Target, a HicA family toxin of a type II toxin-antitoxin system from Hyphomicrobiales: MHNKRLEAFRNDPAGAWTPADFEITASQYAIKFRKVTGTHVVFTHPSVPNCVAIPMKAQVRSVHVKAFVAMVDLMDELDK

Starting antibody Fv: VH: QVQLQQSGTELKKPGASVKISCKATGYTFTNFIMEWIKQRPGHGLEWIGEINLKNGEINYNENFKGKATFTANTSSNTVYMQLSSLTSEDSAVYYCARLSHSKYIKYWGQGTLVTVSA VL: DIVMTQSQKFMSTSVGDRVSVTCKASQNIYFFLAWYQEKPGQSPKTLIYSAETRESGVPDRFTGSASGTDFTLTITNVQSEDLAEYFCQQYGSLPYTFGGGTKLEIK

Predicted structure:
């Protein structure tokens, strides 16, 4: 489809995803991210009003995967 | 439907200037970056620069500083590029192009042919 | 400035074939690479961004790939409407720069 990793996130939010998987995908969409003192990675974009904060754990929980996908989907909708 | 409508063909003499318009419809004009691209036969495509219509920031390719000037009229959803001191090297098709929020070009204008001849 | 090199200016192929258009960056541009298609008499159209991500509405027979600074646009099952010039562009570092283009002829 559009982006293989993004579609994999969408189709399997409970998968074995790491924070690094989101950092790579964020860069592909020009989404900025910063690490908050070893606790969270915060993803932001100037055109999206809400940020996405993902805890720095070995595996990212599905609720955070879905939030990240929703951020990208909003960007795609805004690009229309 | 997003549409970028450019002004028509320009025939100019060396030393003149030209102002090309690009009228945007189908989206919120002030949320996006508009770029300008030069296409010469045999020379490919050149990035002239961009104007961020959200914050007003302008970036020019160094090769076009002093040649190209970008302006915008937000009440008419139109961006402009003025080319000064025209030479035959400025003969080209010029495109306006709107970036996506992911920084790649998503929509292209139809192009404006500028011909500079003595 | 980052130089984008498309070493083949012209390519010829037949309907149903597989063809690959190549593009090389003079520096690391990560995945900030787009492919554009310009058909005769039409303005350019975006095919691929982020090196490998297909734009909405682009047929899946168009795929992008990357290895280091080498980028490839692959067209499988080539159709007559794929007659076009194909350009790569880096958008990772200002000034943004384009490859010289590759004209694809369909026999």
């Amino acid at each position: 489809m559009h982006n293989k990793r993004l579609e994999a996130f969408r189709n399997d939010p409970a998968g074995a995803w790491t924070p690094a998987d989101f950092e790579i995908t964020a860069s592909q969409y020009a989404i900025k991210f910063r690490k908050v003192t070893g606790t969270h990675v915060v993803f932001t974009h100037p055109s999206v009003p809400n940020c996405v904060a993902i805890p720095m754990k070995a595996q990212v929980r599905s609720v955070h995967v879905k939030a990240f996908v929703a951020m990208v989907d909003l960007m795609d909708e805004l690009d229309k | 439907q997003v549409q970028l409508q450019q002004s028509g063909t320009e025939l100019k003499k060396p030393g003149a200037s030209v102002k090309i318009s690009c009228k945007a419809t189908g989206y919120t004009f002030t949320n996006f970056i508009m770029e300008w691209i030069k296409q010469r036969p045999g020379h490919g495509l050149e990035w002239i620069g961009e104007i961020n219509l959200k914050n007003g920031e302008i970036n020019y390719n160094e090769n076009f500083k002093g040649k190209a000037t970008f302006t915008a009229n937000t009440s008419s959803n139109t961006v402009y590029m003025q080319l000064s001191s025209l030479t035959s090297e400025d003969s080209a098709v010029y495109y306006c192009a709107r970036l996506s929020h992911s920084k790649y070009i998503k929509y292209w204008g139809q192009g404006t042919l500028v011909t500079v001849s003595a | 400035d980052i130089v984008m090199t498309q070493s083949q200016k012209f390519m010829s192929t037949s309907v149903g074939d597989r063809v690959s258009v190549t593009c090389k960056a003079s520096q690391n541009i990560y995945f900030f690479l787009a492919w554009y298609q310009e058909k005769p008499g039409q303005s350019p159209k975006t095919l691929i961004y982020s090196a490998e991500t297909r734009e909405s509405g682009v047929p899946d027979r168009f795929t992008g790939s990357a290895s280091g600074t080498d980028f490839t646009l692959t067209i499988t099952n080539v159709q007559s409407e794929d007659l076009a010039e194909y350009f790569c562009q880096q958008y990772g570092s200002l000034p943004y720069t384009f490859g010289g283009g590759t004209k694809l002829e369909i026999k």

Numbering runs sequentially along each chain. Antibody residues are labelled heavy or light, and all others belong to the target.

The site joins two helical patches, Ser27 to Tyr29 and Leu78 to Asp79, with loop residues including His2, Asn3, His45 and Ser47. Heavy CDR-H3 reaches Tyr29, His45, Ser47 and Asp79, while the light chain meets His2, Asn3 and Ser27 to Tyr29. All structures and binding effects here are computed, not measured. Each round mutates the parent sequence, the best design so far.

## Round 1

Problem: What happens with proline in place of light Phe31, leucine in place of light Phe32 and tyrosine in place of light Ser50?

Solution: Binding is predicted to weaken sharply, and the antibody cannot be placed reliably. In the parent, light Phe31 rests against Ser27 and Gln28, light Phe32 grazes Ser27, and light Ser50 hydrogen-bonds to the Gln28 backbone. Tyrosine may be too bulky there.

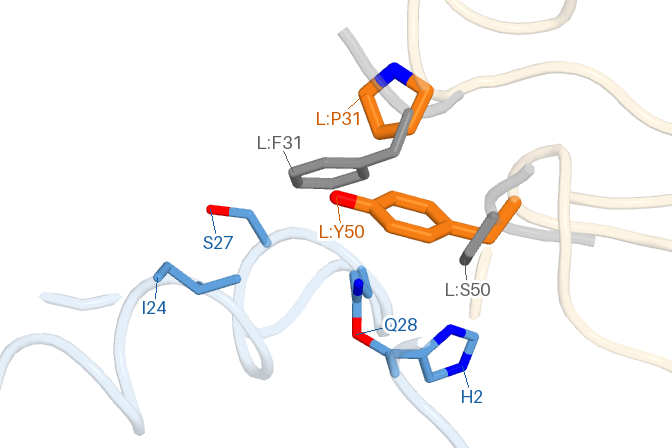
Light Tyr50 and Pro31 near Ser27 and Gln28, with old side chains gray, new ones orange and target residues blue. Throughout, dashed lines are the polar contacts of just the one model drawn; the text goes by what most predictions agree on, which may be fewer bonds.

## Round 2

Problem: How about aspartate in place of heavy Gly26, lysine in place of heavy Ser100 and glutamine in place of light Thr53?

Solution: The calculation strongly disfavors them and settles on no arrangement. The heavy residues only brush Lys80 and Asp79, but light Thr53 hydrogen-bonds to Asn3, a bond that longer glutamine might miss.

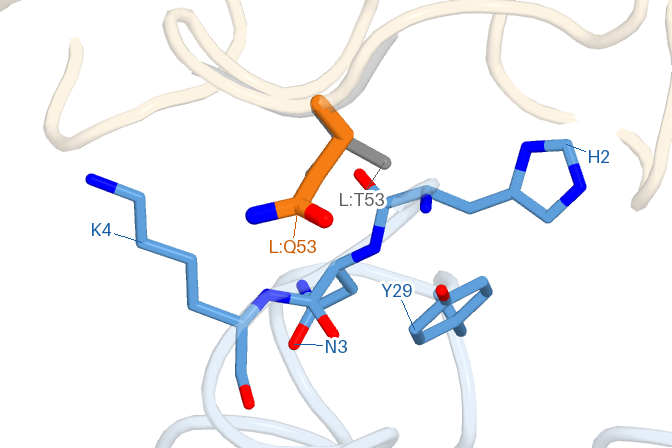
Light Gln53, overlaid on the parent's pose, near His2, Asn3 and Tyr29.

## Round 3

Problem: What follows from threonine in place of heavy Ser100, isoleucine in place of heavy Ser102 and arginine in place of light Ser50?

Solution: Predicted binding falls steeply, with no dependable model. Heavy Ser102 and light Ser50 bond to the backbones of Tyr29 and Gln28, close approaches that larger side chains could obstruct.

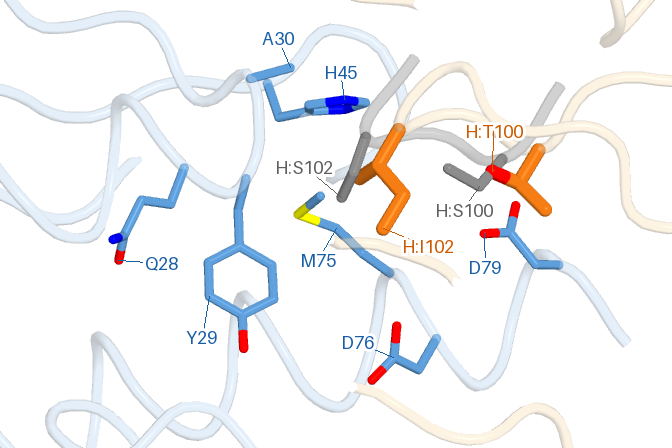
Heavy Ile102 and Thr100 near Tyr29, His45 and Asp79.

## Round 4

Problem: What about alanine in place of both heavy Ser100 and heavy Lys106, with valine in place of light Ile29?

Solution: These are predicted to weaken binding, and the placement becomes uncertain. Light Ile29 has no lasting contact, but heavy Lys106 lies against Asp79, so alanine may remove a useful positive charge.

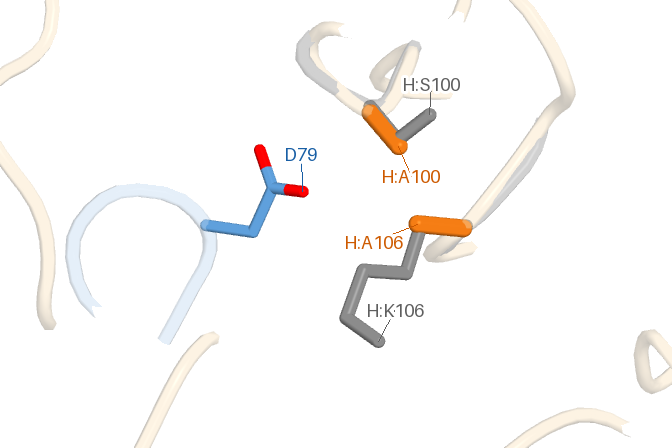
Heavy Ala100 and Ala106 near Asp79.

## Round 5

Problem: What comes of valine in place of both heavy Gly26 and heavy Phe32, with asparagine in place of heavy His101?

Solution: The trio is predicted to strengthen binding and becomes the parent sequence. Heavy Asn101 keeps histidine's backbone bonds to His45 and Asp79 and its bond to Ser47. It trades Leu78 contact for Met75 and adds hydrogen bonds to Asp79 and the Met75 backbone. Neither valine holds the target, and heavy Arg98 now lies against Asp79, as heavy Phe32 did. The compact amide, both donor and acceptor, plausibly suits this polar pocket, though its effect is not isolated.

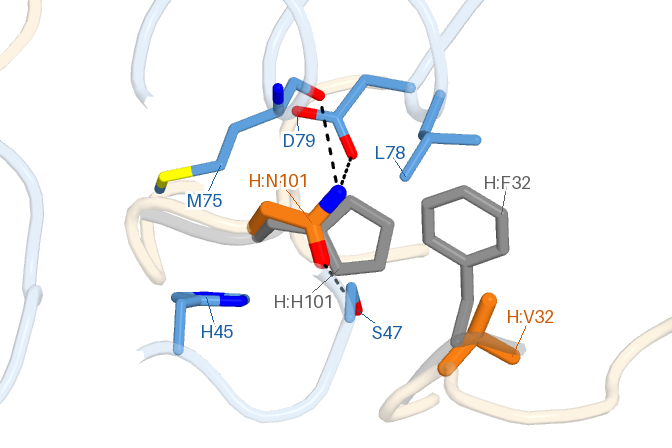
Heavy Asn101 and Val32 near His45, Ser47, Met75 and Asp79.

## Round 6

Problem: How does the design fare with threonine in place of heavy Asn31, arginine in place of heavy Ser100 and leucine in place of light Tyr49?

Solution: Much weaker binding is predicted. Heavy Arg100 gains a salt bridge to Asp79 and heavy Thr31 still skims Ser47, but light Leu49 loses Tyr29. The antibody shifts, making new contacts while breaking the bonds from heavy Arg98 to Asp79 and heavy Asn101 to His45. The gains apparently cannot repay those losses.

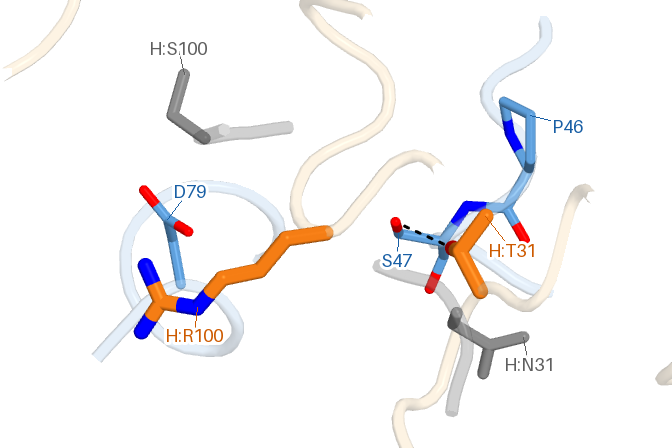
Heavy Thr31 and Arg100 near Pro46, Ser47 and Asp79.

## Round 7

Problem: What results from valine in place of heavy Ser102, tyrosine in place of light Thr53 and histidine in place of light Arg54?

Solution: This set is heavily disfavored by the calculation, leaving no trustworthy complex. The original residues hydrogen-bond to Tyr29, Asn3 and His2, respectively. Valine lacks serine's hydroxyl, and the rings may fit poorly beside the target's N-terminus.

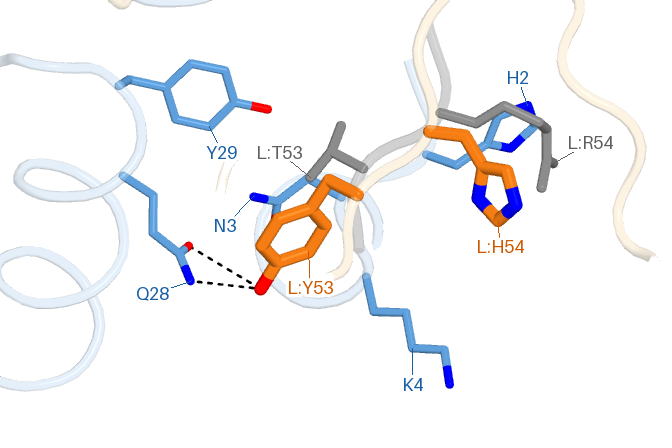
Light Tyr53 and His54 near His2, Asn3 and Tyr29.

## Round 8

Problem: And glycine in place of heavy Asn101, tyrosine in place of light Thr53 and lysine in place of light Arg54?

Solution: Modelled binding weakens greatly, and docking is unresolved. Glycine removes the amide from the pocket by Ser47, Met75 and Asp79, while the light mutations may disturb the bonds to His2 and Asn3.

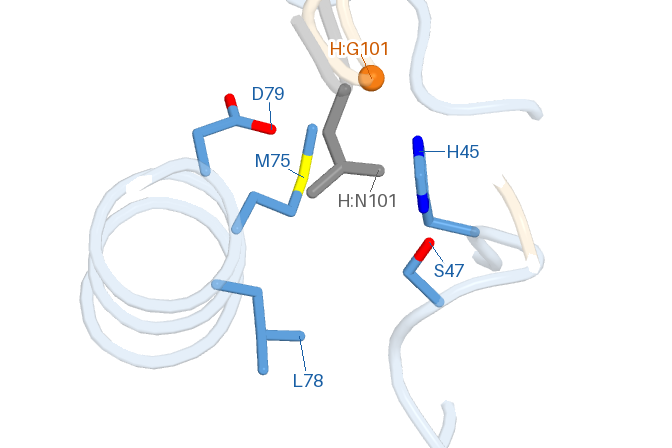
Heavy Gly101, overlaid on the parent's pose, near Ser47, Met75 and Asp79.

## Round 9

Problem: What happens with glutamine in place of heavy Asn31, tyrosine in place of heavy Arg98 and arginine in place of heavy Ser102?

Solution: The calculation predicts a large loss and no secure placement. Heavy Asn31 is peripheral, but heavy Arg98 bonds to the Asp79 backbone and heavy Ser102 to that of Tyr29. Arginine may overfill the serine's space.

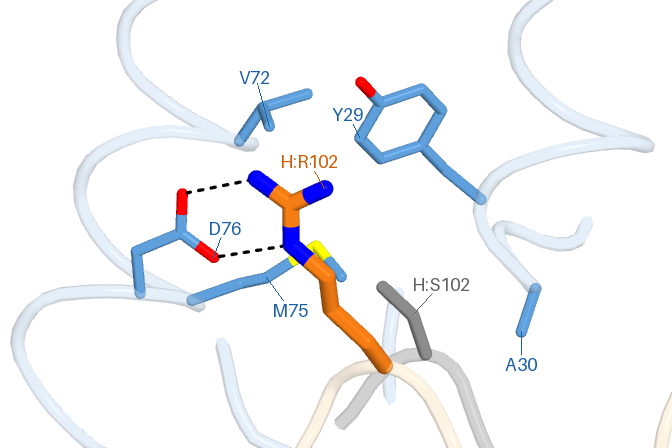
Heavy Arg102 near Tyr29, Ala30 and Met75.

## Round 10

Problem: How about leucine in place of heavy Lys54, histidine in place of heavy Asn101 and asparagine in place of light Phe32?

Solution: The calculation disfavors this combination. Heavy His101 regains Leu78 but lacks the bond to the Met75 backbone. Heavy Leu54 loses lysine's bond to the Pro46 backbone, and light Asn32 loses a faint Ser27 contact.

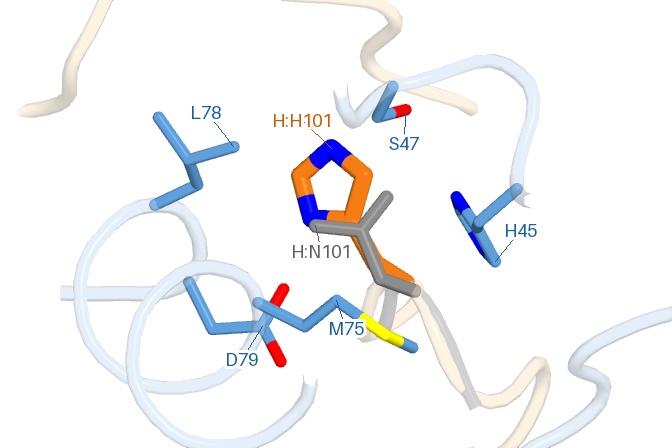
Heavy His101 near Ser47, Met75 and Leu78.

## Round 11

Problem: What follows from aspartate in place of heavy Ser100, arginine in place of heavy Lys103 and glutamine in place of light Phe32?

Solution: Binding is expected to weaken severely, and no clear binding mode emerges. Aspartate would bring like charge near Asp79, and arginine may disturb heavy Lys103's contact with Ala30.

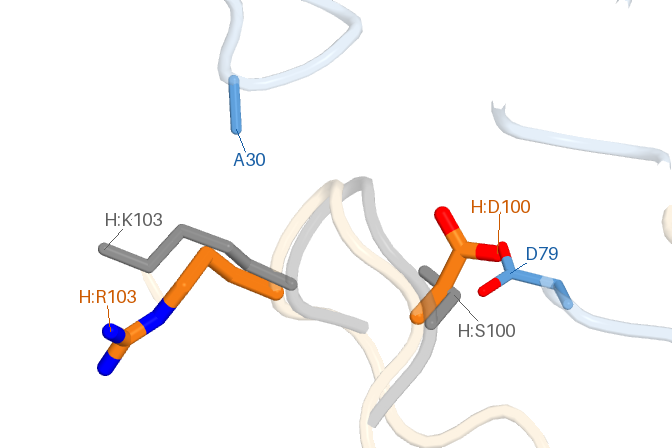
Heavy Arg103 and Asp100, overlaid on the parent's pose, near Ala30 and Asp79.

## Round 12

Problem: What about alanine in place of heavy Ser100, histidine in place of heavy Asn101 and tyrosine in place of light Gly92?

Solution: These are strongly disfavored by the calculation. Heavy His101 lacks asparagine's side-chain bonds to Asp79 and Met75, and heavy Ser102 loses its bond to Tyr29, though heavy Asn31 gains one to Ser47. Heavy Ala100 still grazes Asp79, and light Tyr92 makes no lasting contact.

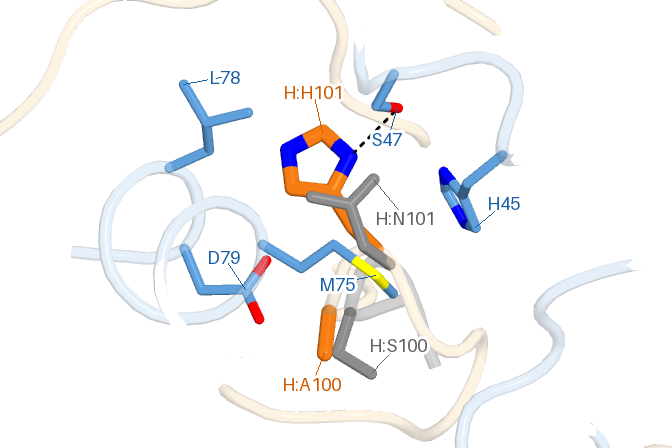
Heavy His101 and Ala100 near Ser47, Met75 and Asp79.

## Round 13

Problem: What comes of histidine in place of heavy Asn101, glycine in place of light Phe31 and alanine in place of light Leu94?

Solution: Predicted binding weakens. The Met75 backbone bond is again missing, light Gly31 has no ring to cover Gln28, and heavy Arg98 stops resting against Asp79. Light position 94 stays off the target.

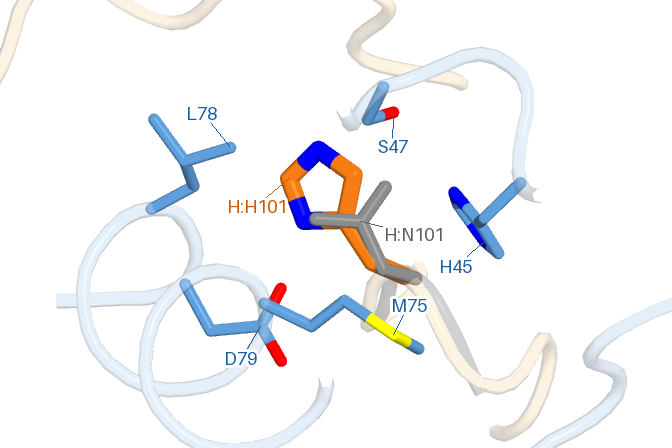
Heavy His101 near His45, Met75 and Asp79.

## Round 14

Problem: What results from histidine in place of heavy Asn101, glutamine in place of light Phe32 and tyrosine in place of light Gly92?

Solution: The mutations are predicted to weaken binding greatly. Light Gln32 bonds to the Ser27 backbone and heavy Arg98 to that of Leu78, but heavy His101 lacks asparagine's side-chain bonds to Asp79 and Met75, and heavy Arg98 no longer rests against Asp79. Light Tyr92 stays clear of the target. The contacts do not fully explain so large a drop.

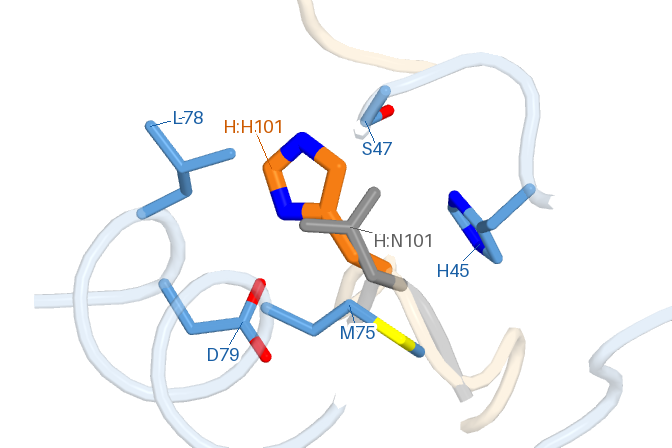
Heavy His101 near Met75, Leu78 and Asp79.

## Round 15

Problem: How does the design fare with lysine in place of heavy Arg98, tyrosine in place of light Phe31 and glycine in place of light Ser50?

Solution: The calculation favors this set, which becomes the parent sequence. Heavy Lys98 gives up Asp79, but light Tyr31 reaches Ile24 as well as Gln28, and light Gly50 bonds to Gln28 through its backbone. Light Glu52 gains a bond to Gln28, light Phe32 meets Ala30, and light Thr53 meets Tyr29. Glycine may let the light chain settle closer, though no single mutation can be credited.

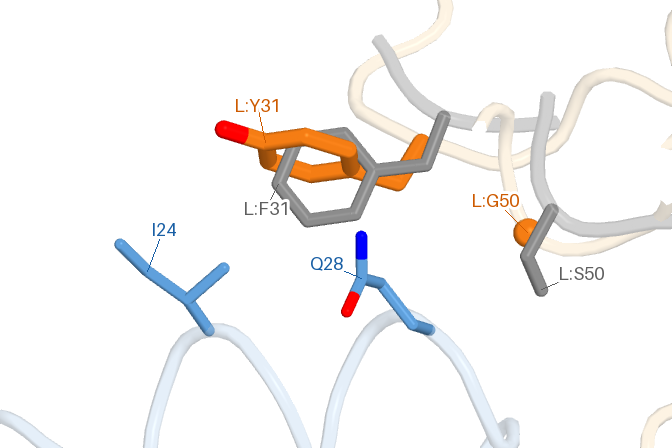
Light Tyr31 and Gly50 near Ile24 and Gln28.

## What the target wants

The best design combines rounds 5 and 15 and is predicted to bind far better than the start, with a confidently modelled interface: VH: QVQLQQSGTELKKPGASVKISCKATVYTFTNVIMEWIKQRPGHGLEWIGEINLKNGEINYNENFKGKATFTANTSSNTVYMQLSSLTSEDSAVYYCAKLSNSKYIKYWGQGTLVTVSA VL: DIVMTQSQKFMSTSVGDRVSVTCKASQNIYYFLAWYQEKPGQSPKTLIYGAETRESGVPDRFTGSASGTDFTLTITNVQSEDLAEYFCQQYGSLPYTFGGGTKLEIK

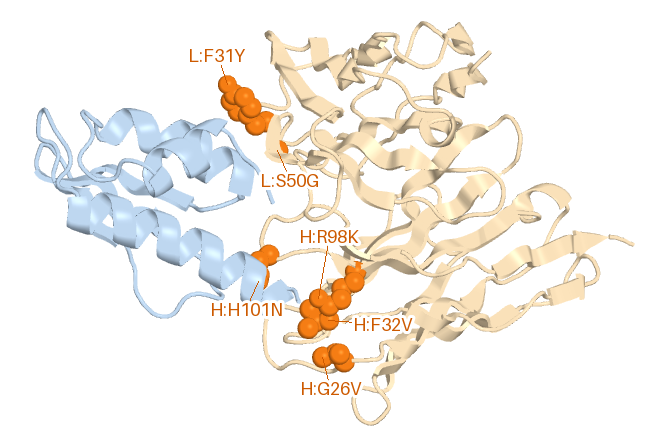
The final complex, with the target pale blue, the antibody pale orange and mutated side chains as orange spheres.

Mutations always come in threes, so these preferences are inferences. The predictions favor a compact amide at heavy 101, bonding among His45, Ser47, Met75 and Asp79, with heavy Lys106 and Tyr107 also engaging Asp79. Around the Gln28 helix they favor small residues at heavy 102 (serine) and light 50 (glycine), aromatic rings at light 31, 32 and 49, and light Glu52 as a hydrogen-bond partner. Light Thr53, Arg54 and Ser56 hold the target's first three residues.

They disfavor designs with bulk at light 50, light 53 or heavy 102, with histidine or glycine at heavy 101, or with any tested replacement of heavy Ser100, even one that adds a salt bridge.